# Designing a minibinder for a PilZ domain-containing protein

The target is a PilZ domain-containing protein from unclassified Candidatus Omnitrophota.

Target sequence: MYSAYRTDRRRFKRMRVRLAAVYSIEAPEYVKNILDGGEFEAITLDVSEGGLSLLAEHYLPKQTIIRLKLIVFEIANGGCANFYEPVTAIGNVRSVYEWDNDQYRLGVFFQDISIAHQQKLSDLVNSSLKKEMLVPV

Starting binder: MKEELKAEVEEIVDDLVEKVLASSEEKEFSGILRFIDADGEPASVTISAKRVNGWLKVTAEPDKENDYFQFIIEAVAIQLAKLL

Predicted complex (target, then binder):
Amino acid sequence: MYSAYRTDRRRFKRMRVRLAAVYSIEAPEYVKNILDGGEFEAITLDVSEGGLSLLAEHYLPKQTIIRLKLIVFEIANGGCANFYEPVTAIGNVRSVYEWDNDQYRLGVFFQDISIAHQQKLSDLVNSSLKKEMLVPV
Amino acid sequence: MKEELKAEVEEIVDDLVEKVLASSEEKEFSGILRFIDADGEPASVTISAKRVNGWLKVTAEPDKENDYFQFIIEAVAIQLAKLL
């Protein structure tokens, strides 16, 4: 675990995407105790190889460590949705902003994610960017 | 209405996962979510699940374009994340 003074978290391309997420608190213990454990629901606002933003119903202080599960899904031609295996990661809450209707925007940096799962996120981001670039005029 | 719709999705997904896990064959199970869309028109989403080579495959298919579909697929995904 390294880099006490994070310079720029924008080394990875970010994609606006709305994915379902479930998270649980790993640390610190006092946050885990306040929220009485368990799993919590959230939606992503954006995703990258190195992190994501969540729209969540609970305040989490900076430096909270969470375990994330993301369900990647896609909408195929004809409007059918297909659901894939969860992507899992350990994340560090780096920012928190109050949002409308008692929700919070959490900026999360991935501290631990498997190479395979990180590649899935990279593929998702790159695939969506290509689609946006190819929009006909 | 959305809280009722979410609860119904959760029930359908729970039932489908239970049925697929109890089955040793590649049998497809389906549940139909029926609702009234934002325009006041009847709409439905068919949620299907089956075992494929030891994997759980889930799909959601709307009968037509509707404003609640994104909410519904997010609810399906959340429930799958809780169960898996």
């Amino acid at each position: 675990m390294y880099s006490a003074y994070r310079t720029d978290r924008r080394r990875f391309k970010r994609m606006r995407v709305r994915l379902a997420a479930v998270y649980s608190i790993e640390a610190p213990e006092y946050v885990k105790n306040i929220l009485d454990g368990g799993e919590f629901e959230a939606i992503t606002l954006d995703v990258s190889e190195g992190g994501l933003s969540l729209l969540a119903e609970h305040y989490l202080p900076k430096q909270t460590i969470i375990r994330l599960k993301l369900i990647v899904f896609e909408i195929a031609n004809g409007g059918c949705a297909n659901f894939y295996e969860p992507v899992t990661a350990i994340g560090n809450v780096r920012s928190v902003y109050e949002w409308d209707n008692d929700q919070y925007r959490l900026g999360v940096f991935f501290q631990d994610i498997s190479i395979a799962h990180q590649q899935k996120l990279s593929d998702l981001v790159n695939s969506s960017l290509k689609k946006e670039m190819l929009v006909p005029v | 209405m959305k809280e009722e719709l979410k609860a119904e999705v959760e029930e359908i997904v729970d039932d489908l996962v239970e049925k697929v896990l109890a089955s040793s064959e590649e049998k497809e199970f389906s549940g139909i979510l029926r609702f009234i869309d934002a325009d006041g028109e009847p709409a439905s989403v068919t949620i299907s699940a089956k075992r494929v080579n030891g994997w759980l495959k889930v799909t959601a298919e709307p009968d037509k374009e509707n404003d609640y579909f994104q909410f519904i697929i997010e609810a399906v995904a959340i429930q799958l994340a809780k169960l898996l």

All structures and binding effects here are computational predictions, not laboratory measurements.

## Trial 1: isoleucine 73 to valine, leucine 80 to asparagine

Q: On the binder's second helix, Ile73 packs against target Phe73, Ile75, Ala81 and Phe83, and Leu80 against target Ile71 and Phe83. How does predicted affinity compare with the reference, the best design so far?

A: It falls sharply, and the starting design remains the reference. No reliable bound structure emerges. Shortening one hydrophobic side chain and making another polar probably weakens the packing.

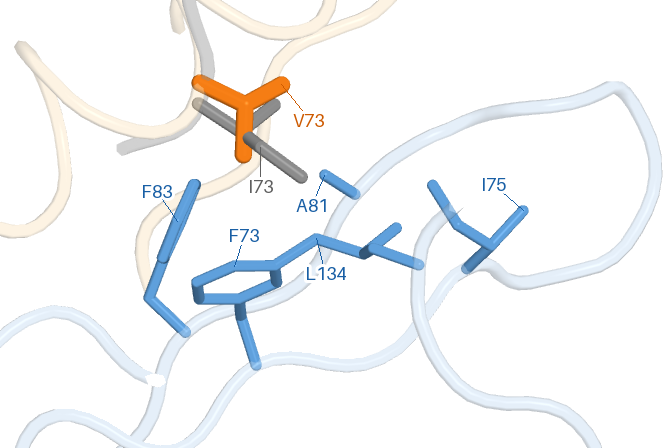
Isoleucine 73 to valine near target Phe73, Ile75, Ala81 and Phe83, with the old side chain gray, the new one orange and target residues blue. In every panel, a dashed line is a polar contact in that particular model; the text goes by what most predictions agree on, which may be fewer bonds.

## Trial 2: glutamate 74 to aspartate, isoleucine 78 to glutamine

Q: On the same helix, Glu74 forms a salt bridge with target Arg18 and touches target Ile43, while Ile78 meets target Ala20 and Glu41. Gain, loss or no change?

A: A predicted loss, so both are dropped. The binder's placement becomes uncertain. Aspartate may lack the reach, and glutamine may be too polar.

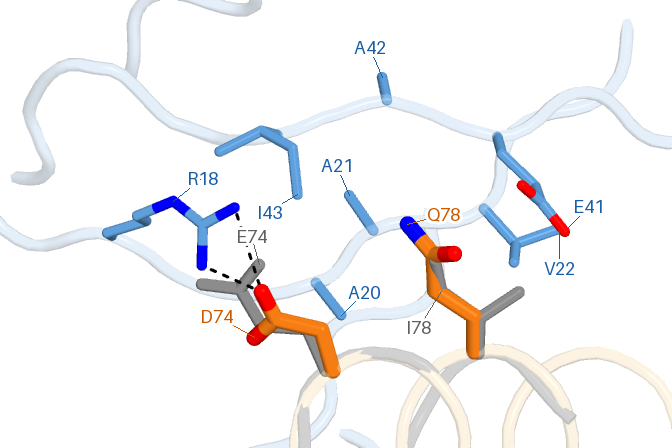
Glutamate 74 to aspartate and isoleucine 78 to glutamine, near target Arg18, Ala20, Glu41 and Ile43.

## Trial 3: glutamate 61 to methionine, glutamine 70 to aspartate

Q: Glu61, on the binder's third strand, grazes target Cys80. Gln70, on the second helix, brushes target Arg18, Phe73 and Ile75. Keep, cut or indifferent?

A: Indifferent; predicted binding is flat, and the reference stands. Met61 packs against target Cys80, while Asp70 makes no lasting contact. Both positions seem peripheral.

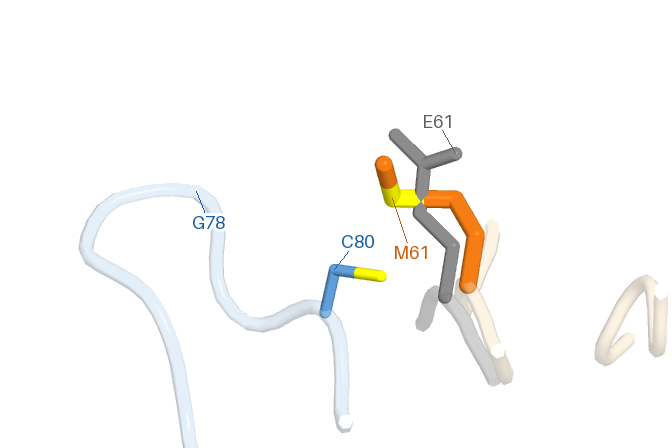
Glutamate 61 to methionine, beside target Gly78 and Cys80.

## Trial 4: phenylalanine 69 to histidine

Q: Phe69, on the second helix, rests against target Ala81. What is this replacement's effect on binding?

A: Neutral in the prediction, so Phe69 stays. His69 gives up that packing for a hydrogen bond to the backbone of target Gly79, apparently an even trade.

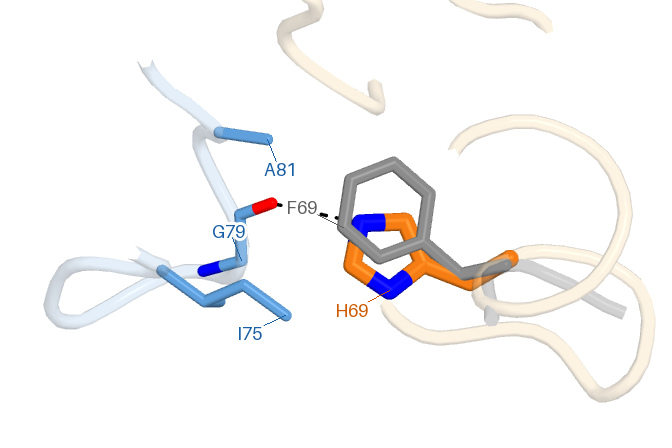
Phenylalanine 69 to histidine, near target Ile75, Gly79 and Ala81.

## Trial 5: glutamate 74 to tyrosine

Q: Glu74 pairs with target Arg18 and touches target Ile43. What happens to predicted affinity?

A: It rises, making this the reference. Tyr74 hydrogen-bonds to the backbone of target Arg18 and packs against that residue and target Leu19, Ala20 and Phe73. A broad ring with a polar tip seems worth more here than the salt bridge.

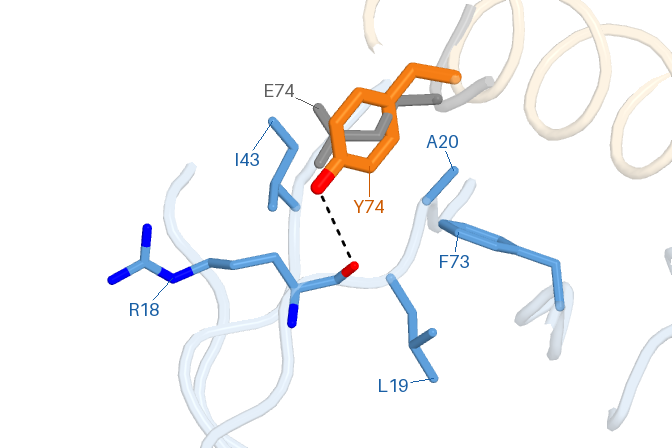
Glutamate 74 to tyrosine, among target Arg18, Leu19, Ala20, Ile43 and Phe73.

## Trial 6: alanine 60 to methionine

Q: Ala60, on the third strand, shares a backbone hydrogen bond with target Ala81 and touches target Phe83. Gain, loss or no change?

A: A large predicted loss, so Ala60 stays. Met60 keeps both contacts, although binder Ile78 loses touch with target Val22. The contacts explain little; the longer side chain may crowd the interface.

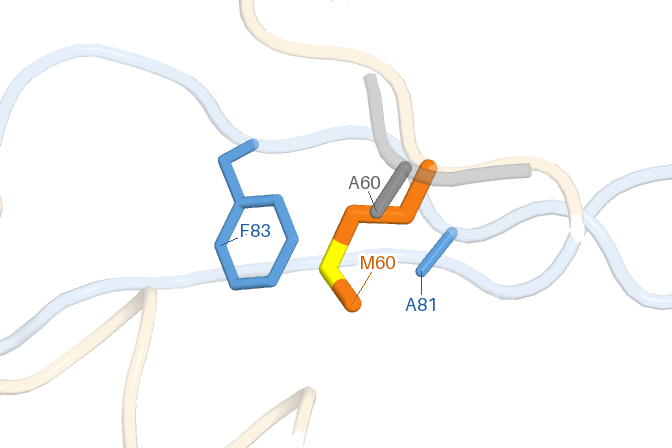
Alanine 60 to methionine, beside target Ala81 and Phe83.

## Trial 7: leucine 80 to valine

Q: Leu80 lies against target Ile71 and Phe83. Is this replacement one to keep, cut or shrug at?

A: Cut; predicted binding worsens greatly, and the complex cannot be modelled with confidence. Valine is still hydrophobic, but it is shorter and less comfortable in a helix, and either could matter.

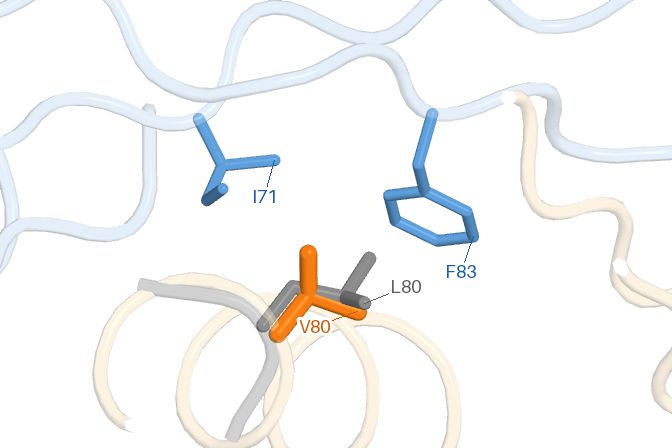
Leucine 80 to valine, facing target Ile71 and Phe83.

## Trial 8: phenylalanine 69 to histidine, valine 76 to glutamate

Q: Phe69 touches target Ala81, and Val76, further along the helix, touches target Phe83. How would you characterise the effect on binding?

A: Strongly unfavourable in the prediction, and both are discarded. No dependable binding arrangement appears. His69 alone was neutral on an earlier reference, which points to Glu76, probably because it puts a charge against a hydrophobic ring.

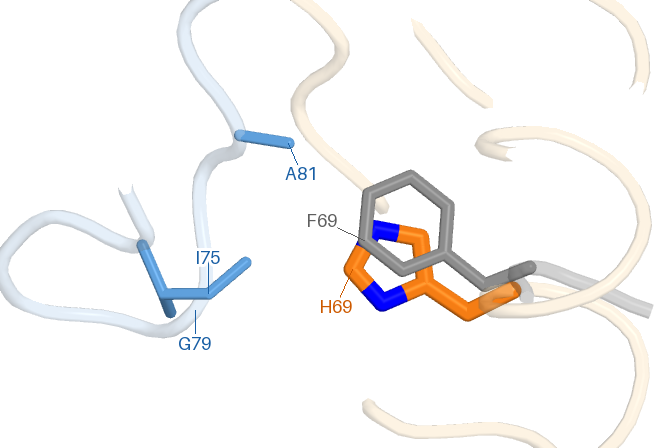
Phenylalanine 69 to histidine, with target Ile75, Gly79 and Ala81.

## Trial 9: lysine 57 to leucine

Q: Lys57, on the third strand, only skims target Asn82 and Phe83. Describe the change in predicted affinity.

A: It holds steady, and the reference is retained. Leu57 packs against target Asn82 and Tyr84, and binder Thr59 hydrogen-bonds to target Asn82. These extra contacts seem to add little.

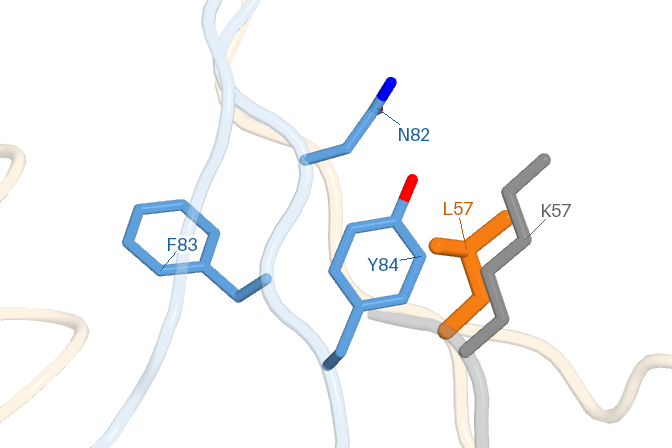
Lysine 57 to leucine, near target Asn82, Phe83 and Tyr84.

## Trial 10: glutamate 61 to proline, proline 62 to lysine

Q: In this reference, Glu61 packs against target Cys80, while its strand neighbour Pro62 grazes target Gly79 and Cys80. Gain, loss or no change?

A: A predicted loss; neither carries forward. Lys62 makes a backbone hydrogen bond with target Gly79, but Pro61 hardly reaches the target. Binder Ala60 also loses target Phe83, and binder Leu80 loses target Ile71. Moving the rigid proline may distort the strand.

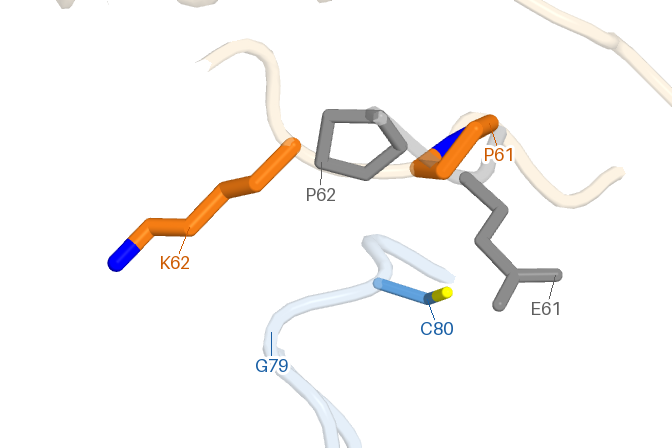
Glutamate 61 to proline and proline 62 to lysine, beside target Gly79 and Cys80.

## Trial 11: phenylalanine 69 to tyrosine, isoleucine 78 to tryptophan

Q: Phe69 touches target Ala81, and Ile78 packs against target Ala20, Val22 and Glu41. Keep, cut or indifferent?

A: Keep; predicted binding improves greatly, and both enter the reference. Tyr69 hydrogen-bonds to the backbone of target Gly79 and Ala81. Trp78 extends the old packing to target Ala42 and Ile43 and hydrogen-bonds to the backbone of target Ala21 and Ala42. Rings bearing hydrogen-bond donors plausibly suit these exposed stretches of backbone, though this trial cannot divide the credit.

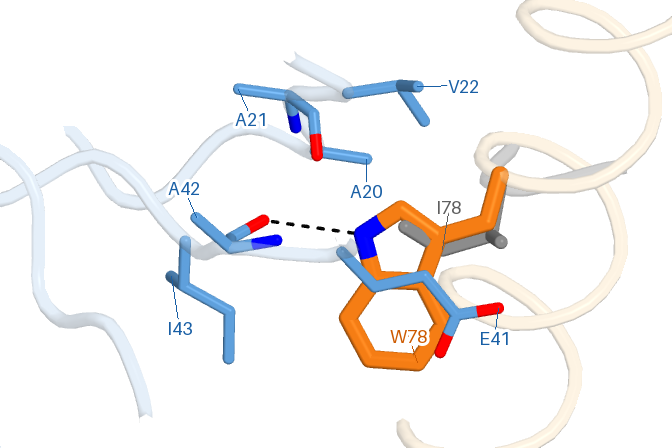
Isoleucine 78 to tryptophan, among target Ala20, Ala21, Val22, Glu41, Ala42 and Ile43.

## Trial 12: tyrosine 69 to threonine, alanine 81 to valine

Q: Tyr69 bonds to the backbone of target Gly79 and Ala81. The binder's own Ala81, on the second helix, touches target Val22 and Ile71 and hydrogen-bonds through its backbone to target Lys69. What is the effect on binding?

A: Predicted binding suffers badly, so the reference stands. Thr69 scarcely reaches target Gly79. Val81 adds packing with target Lys69 and Leu70, but binder Ala77 loses target Ile71 and binder Trp78 loses target Val22. The missing ring, a helix nudged by valine, or both could be responsible.

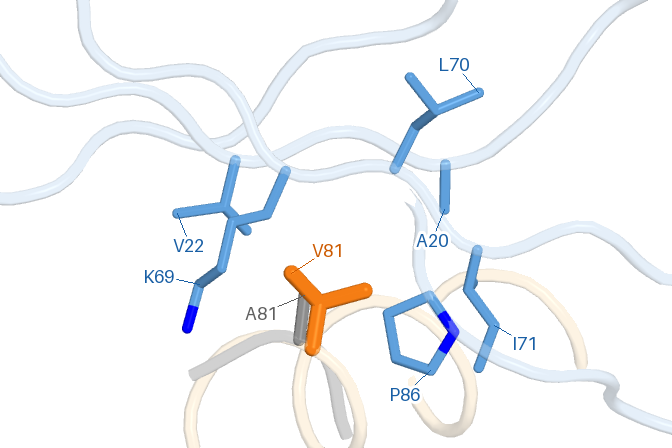
Alanine 81 to valine, near target Val22, Lys69, Leu70 and Ile71.

## Trial 13: isoleucine 73 to phenylalanine, tryptophan 78 to aspartate

Q: Ile73 nestles among target Phe73, Ile75, Ala81 and Phe83, while Trp78 spans target Ala20, Ala21 and Glu41 through Ile43. Where does predicted affinity go?

A: It falls steeply, and both are rejected. No convincing complex forms in the model. Asp78 removes a broad ring and brings negative charge near target Glu41, while Phe73 may be too bulky for the binder's side of the interface.

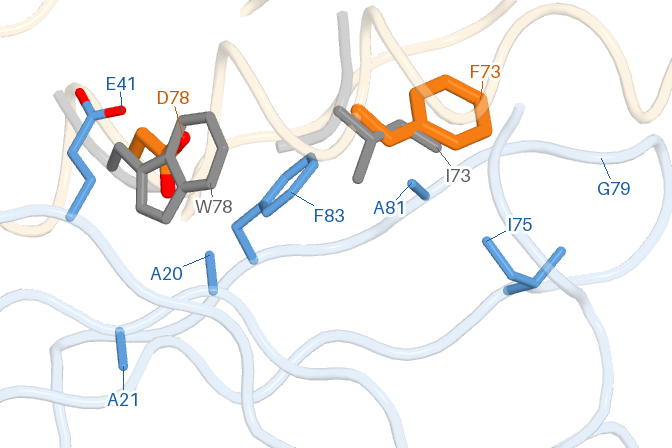
Isoleucine 73 to phenylalanine and tryptophan 78 to aspartate, near target Ala20, Glu41, Ile75 and Phe83.

## Trial 14: lysine 57 to histidine, leucine 80 to phenylalanine

Q: Lys57 brushes target Asn82, and Leu80 now packs only against target Phe83. Gain, loss or no change?

A: No predicted change, so neither is adopted. His57 hydrogen-bonds to target Asn82 and touches target Tyr84. Phe80 reaches target Ile71, Phe83, Tyr84 and Glu85. Position 80 appears to have room for a larger hydrophobic group without rewarding it.

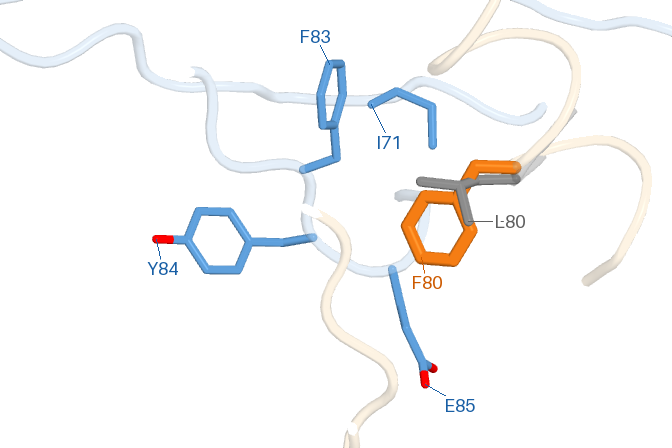
Leucine 80 to phenylalanine, near target Ile71, Phe83, Tyr84 and Glu85.

## Trial 15: tyrosine 69 to proline, tyrosine 74 to methionine

Q: Tyr69 bonds to the backbone of target Gly79 and Ala81. Tyr74 bonds to that of target Arg18 and covers target Leu19, Ala20, Ile43 and Phe73. Keep, cut or indifferent?

A: Cut; predicted binding worsens. Pro69 has no stable target contact, and Met74 packs against target Ala20, Ile43 and Val135 without a hydrogen bond. Binder Tyr68 picks up the bond to target Gly79, but this apparently cannot make up for both rings.

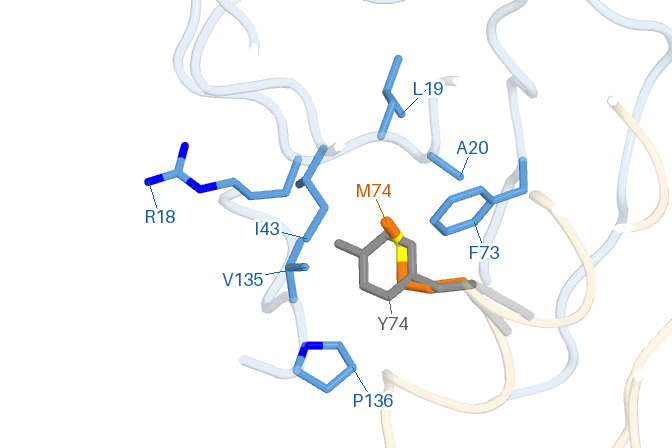
Tyrosine 74 to methionine, near target Arg18, Ala20, Ile43 and Val135.

## Trial 16: lysine 6 to arginine, leucine 56 to isoleucine

Q: Lys6, on the binder's first helix, forms a salt bridge with target Glu41. Leu56, on the third strand, has no consistent target contact. How would you characterise the effect on binding?

A: Favourable; predicted binding improves, and this becomes the reference. Arg6 keeps the salt bridge, and Ile56 stays clear of the target. Binder Trp55 gains target Tyr84, and binder Glu10 no longer sits near the like-charged target Glu41. Less repulsion or isoleucine's preference for strands might help, but neither replacement is tested alone.

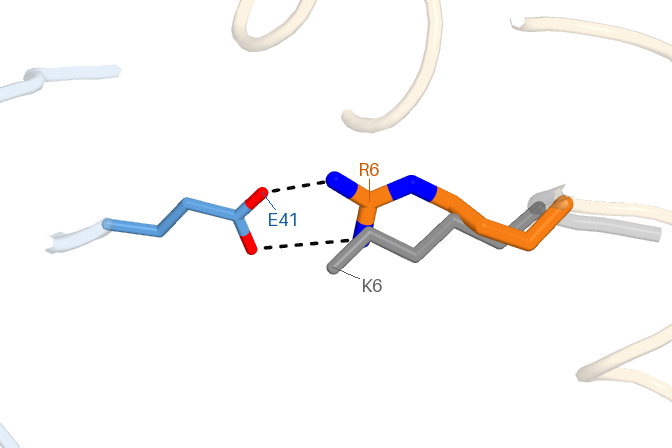
Lysine 6 to arginine, opposite target Glu41.

## Trial 17: tyrosine 69 to tryptophan

Q: Tyr69 packs against target Gly79 and bonds to the backbone there and at target Ala81. Describe the change in predicted affinity.

A: It holds steady, and Tyr69 stays. Trp69 packs against target Ala81 without either hydrogen bond. Those bonds therefore look dispensable when a ring remains, hinting that Trp78 supplied much of the gain in trial 11.

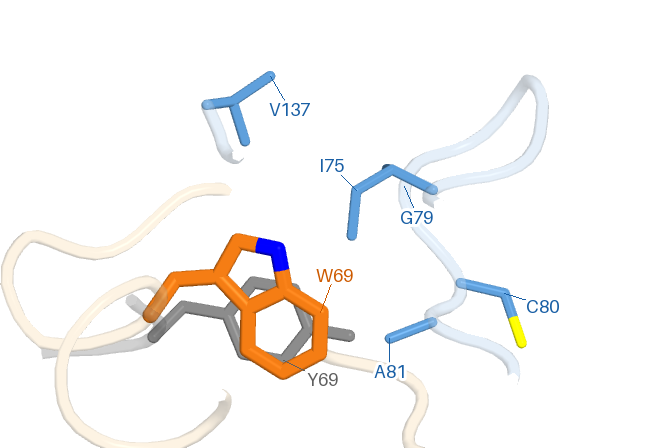
Tyrosine 69 to tryptophan, near target Ile75, Gly79, Cys80 and Ala81.

## Trial 18: tryptophan 78 to arginine, leucine 84 to glutamate

Q: Trp78 covers target Ala20 and Glu41 through Ile43 and bonds to the backbone of target Ala21 and Ala42. Leu84, at the binder's tail, touches target Pro86. Gain, loss or no change?

A: A large predicted loss, and both are dropped. Arg78 forms a salt bridge with target Glu41 but loses the ring's packing and backbone bonds. Glu84 lands near the like-charged target Glu39. Lost packing and added repulsion may both contribute.

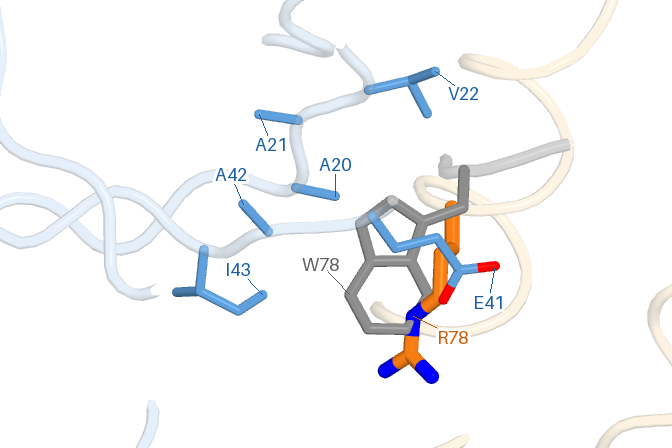
Tryptophan 78 to arginine, among target Ala20, Ala21, Glu41, Ala42 and Ile43.

## Trial 19: lysine 57 to glycine

Q: Lys57 makes only glancing contact with target Asn82. Keep, cut or indifferent?

A: Indifferent; predicted binding is flat, and the reference stands. Gly57 has no persistent target contact. With leucine and histidine also making little difference, this side chain seems unimportant for binding.

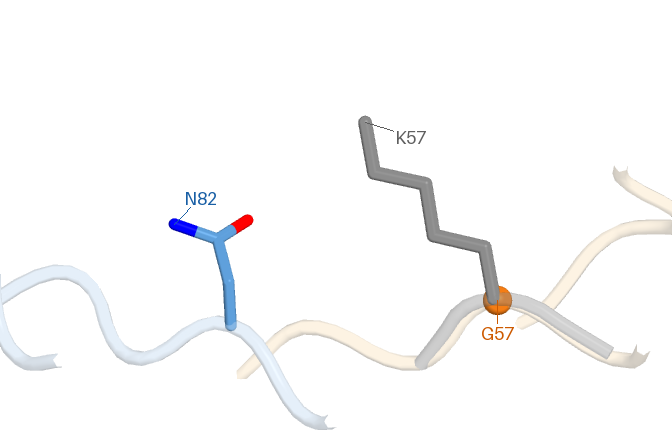
Lysine 57 to glycine, beside target Asn82.

## The final design

The best design comes from trial 16 and carries Arg6, Ile56, Tyr69, Tyr74 and Trp78. It is predicted to bind far better than the starting design, with a confidently modelled interface.

Final binder: MKEELRAEVEEIVDDLVEKVLASSEEKEFSGILRFIDADGEPASVTISAKRVNGWIKVTAEPDKENDYYQFIIYAVAWQLAKLL

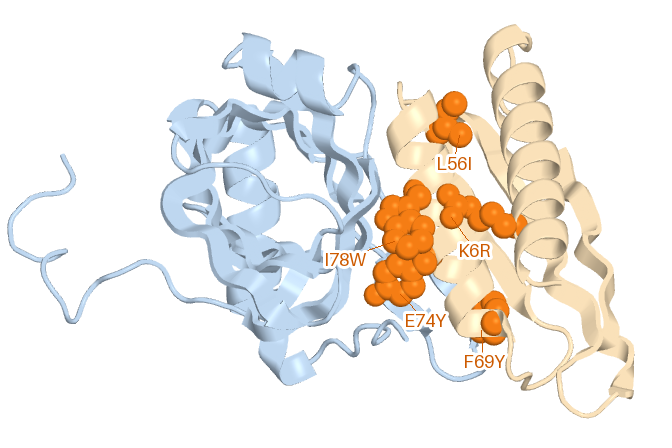
The final complex, with the target pale blue, the binder pale orange and side chains that differ from the start as orange spheres.

## What this target wants from a binder

The predictions favour a strand and a helix meeting the target together. Binder Val58 and Ala60 pair through their backbones with target Phe83 and Ala81, and position 60 prefers alanine to methionine. Binder Ile73, Val76, Ala77, Leu80 and Ala81 cover the hydrophobic patch around target Ile71, Phe73 and Phe83. Position 80 favours leucine, apparently accepts phenylalanine, and fares poorly with valine.

Around that core, the predictions favour aromatic side chains: tyrosine at binder position 74, bonding to the backbone of target Arg18, and tryptophan at 78, lying over target Ala20 and Glu41 through Ile43. Position 69 tolerates several rings. Binder Arg6 and Lys82 complement target Glu41, while position 57 is permissive.

The predictions argue against polar or charged replacements at binder positions 76, 78 and 80, negative charge near target Glu39 or Glu41, and moving the strand's proline, although these warnings come from paired replacements. Extra contacts alone do not ensure better predicted binding.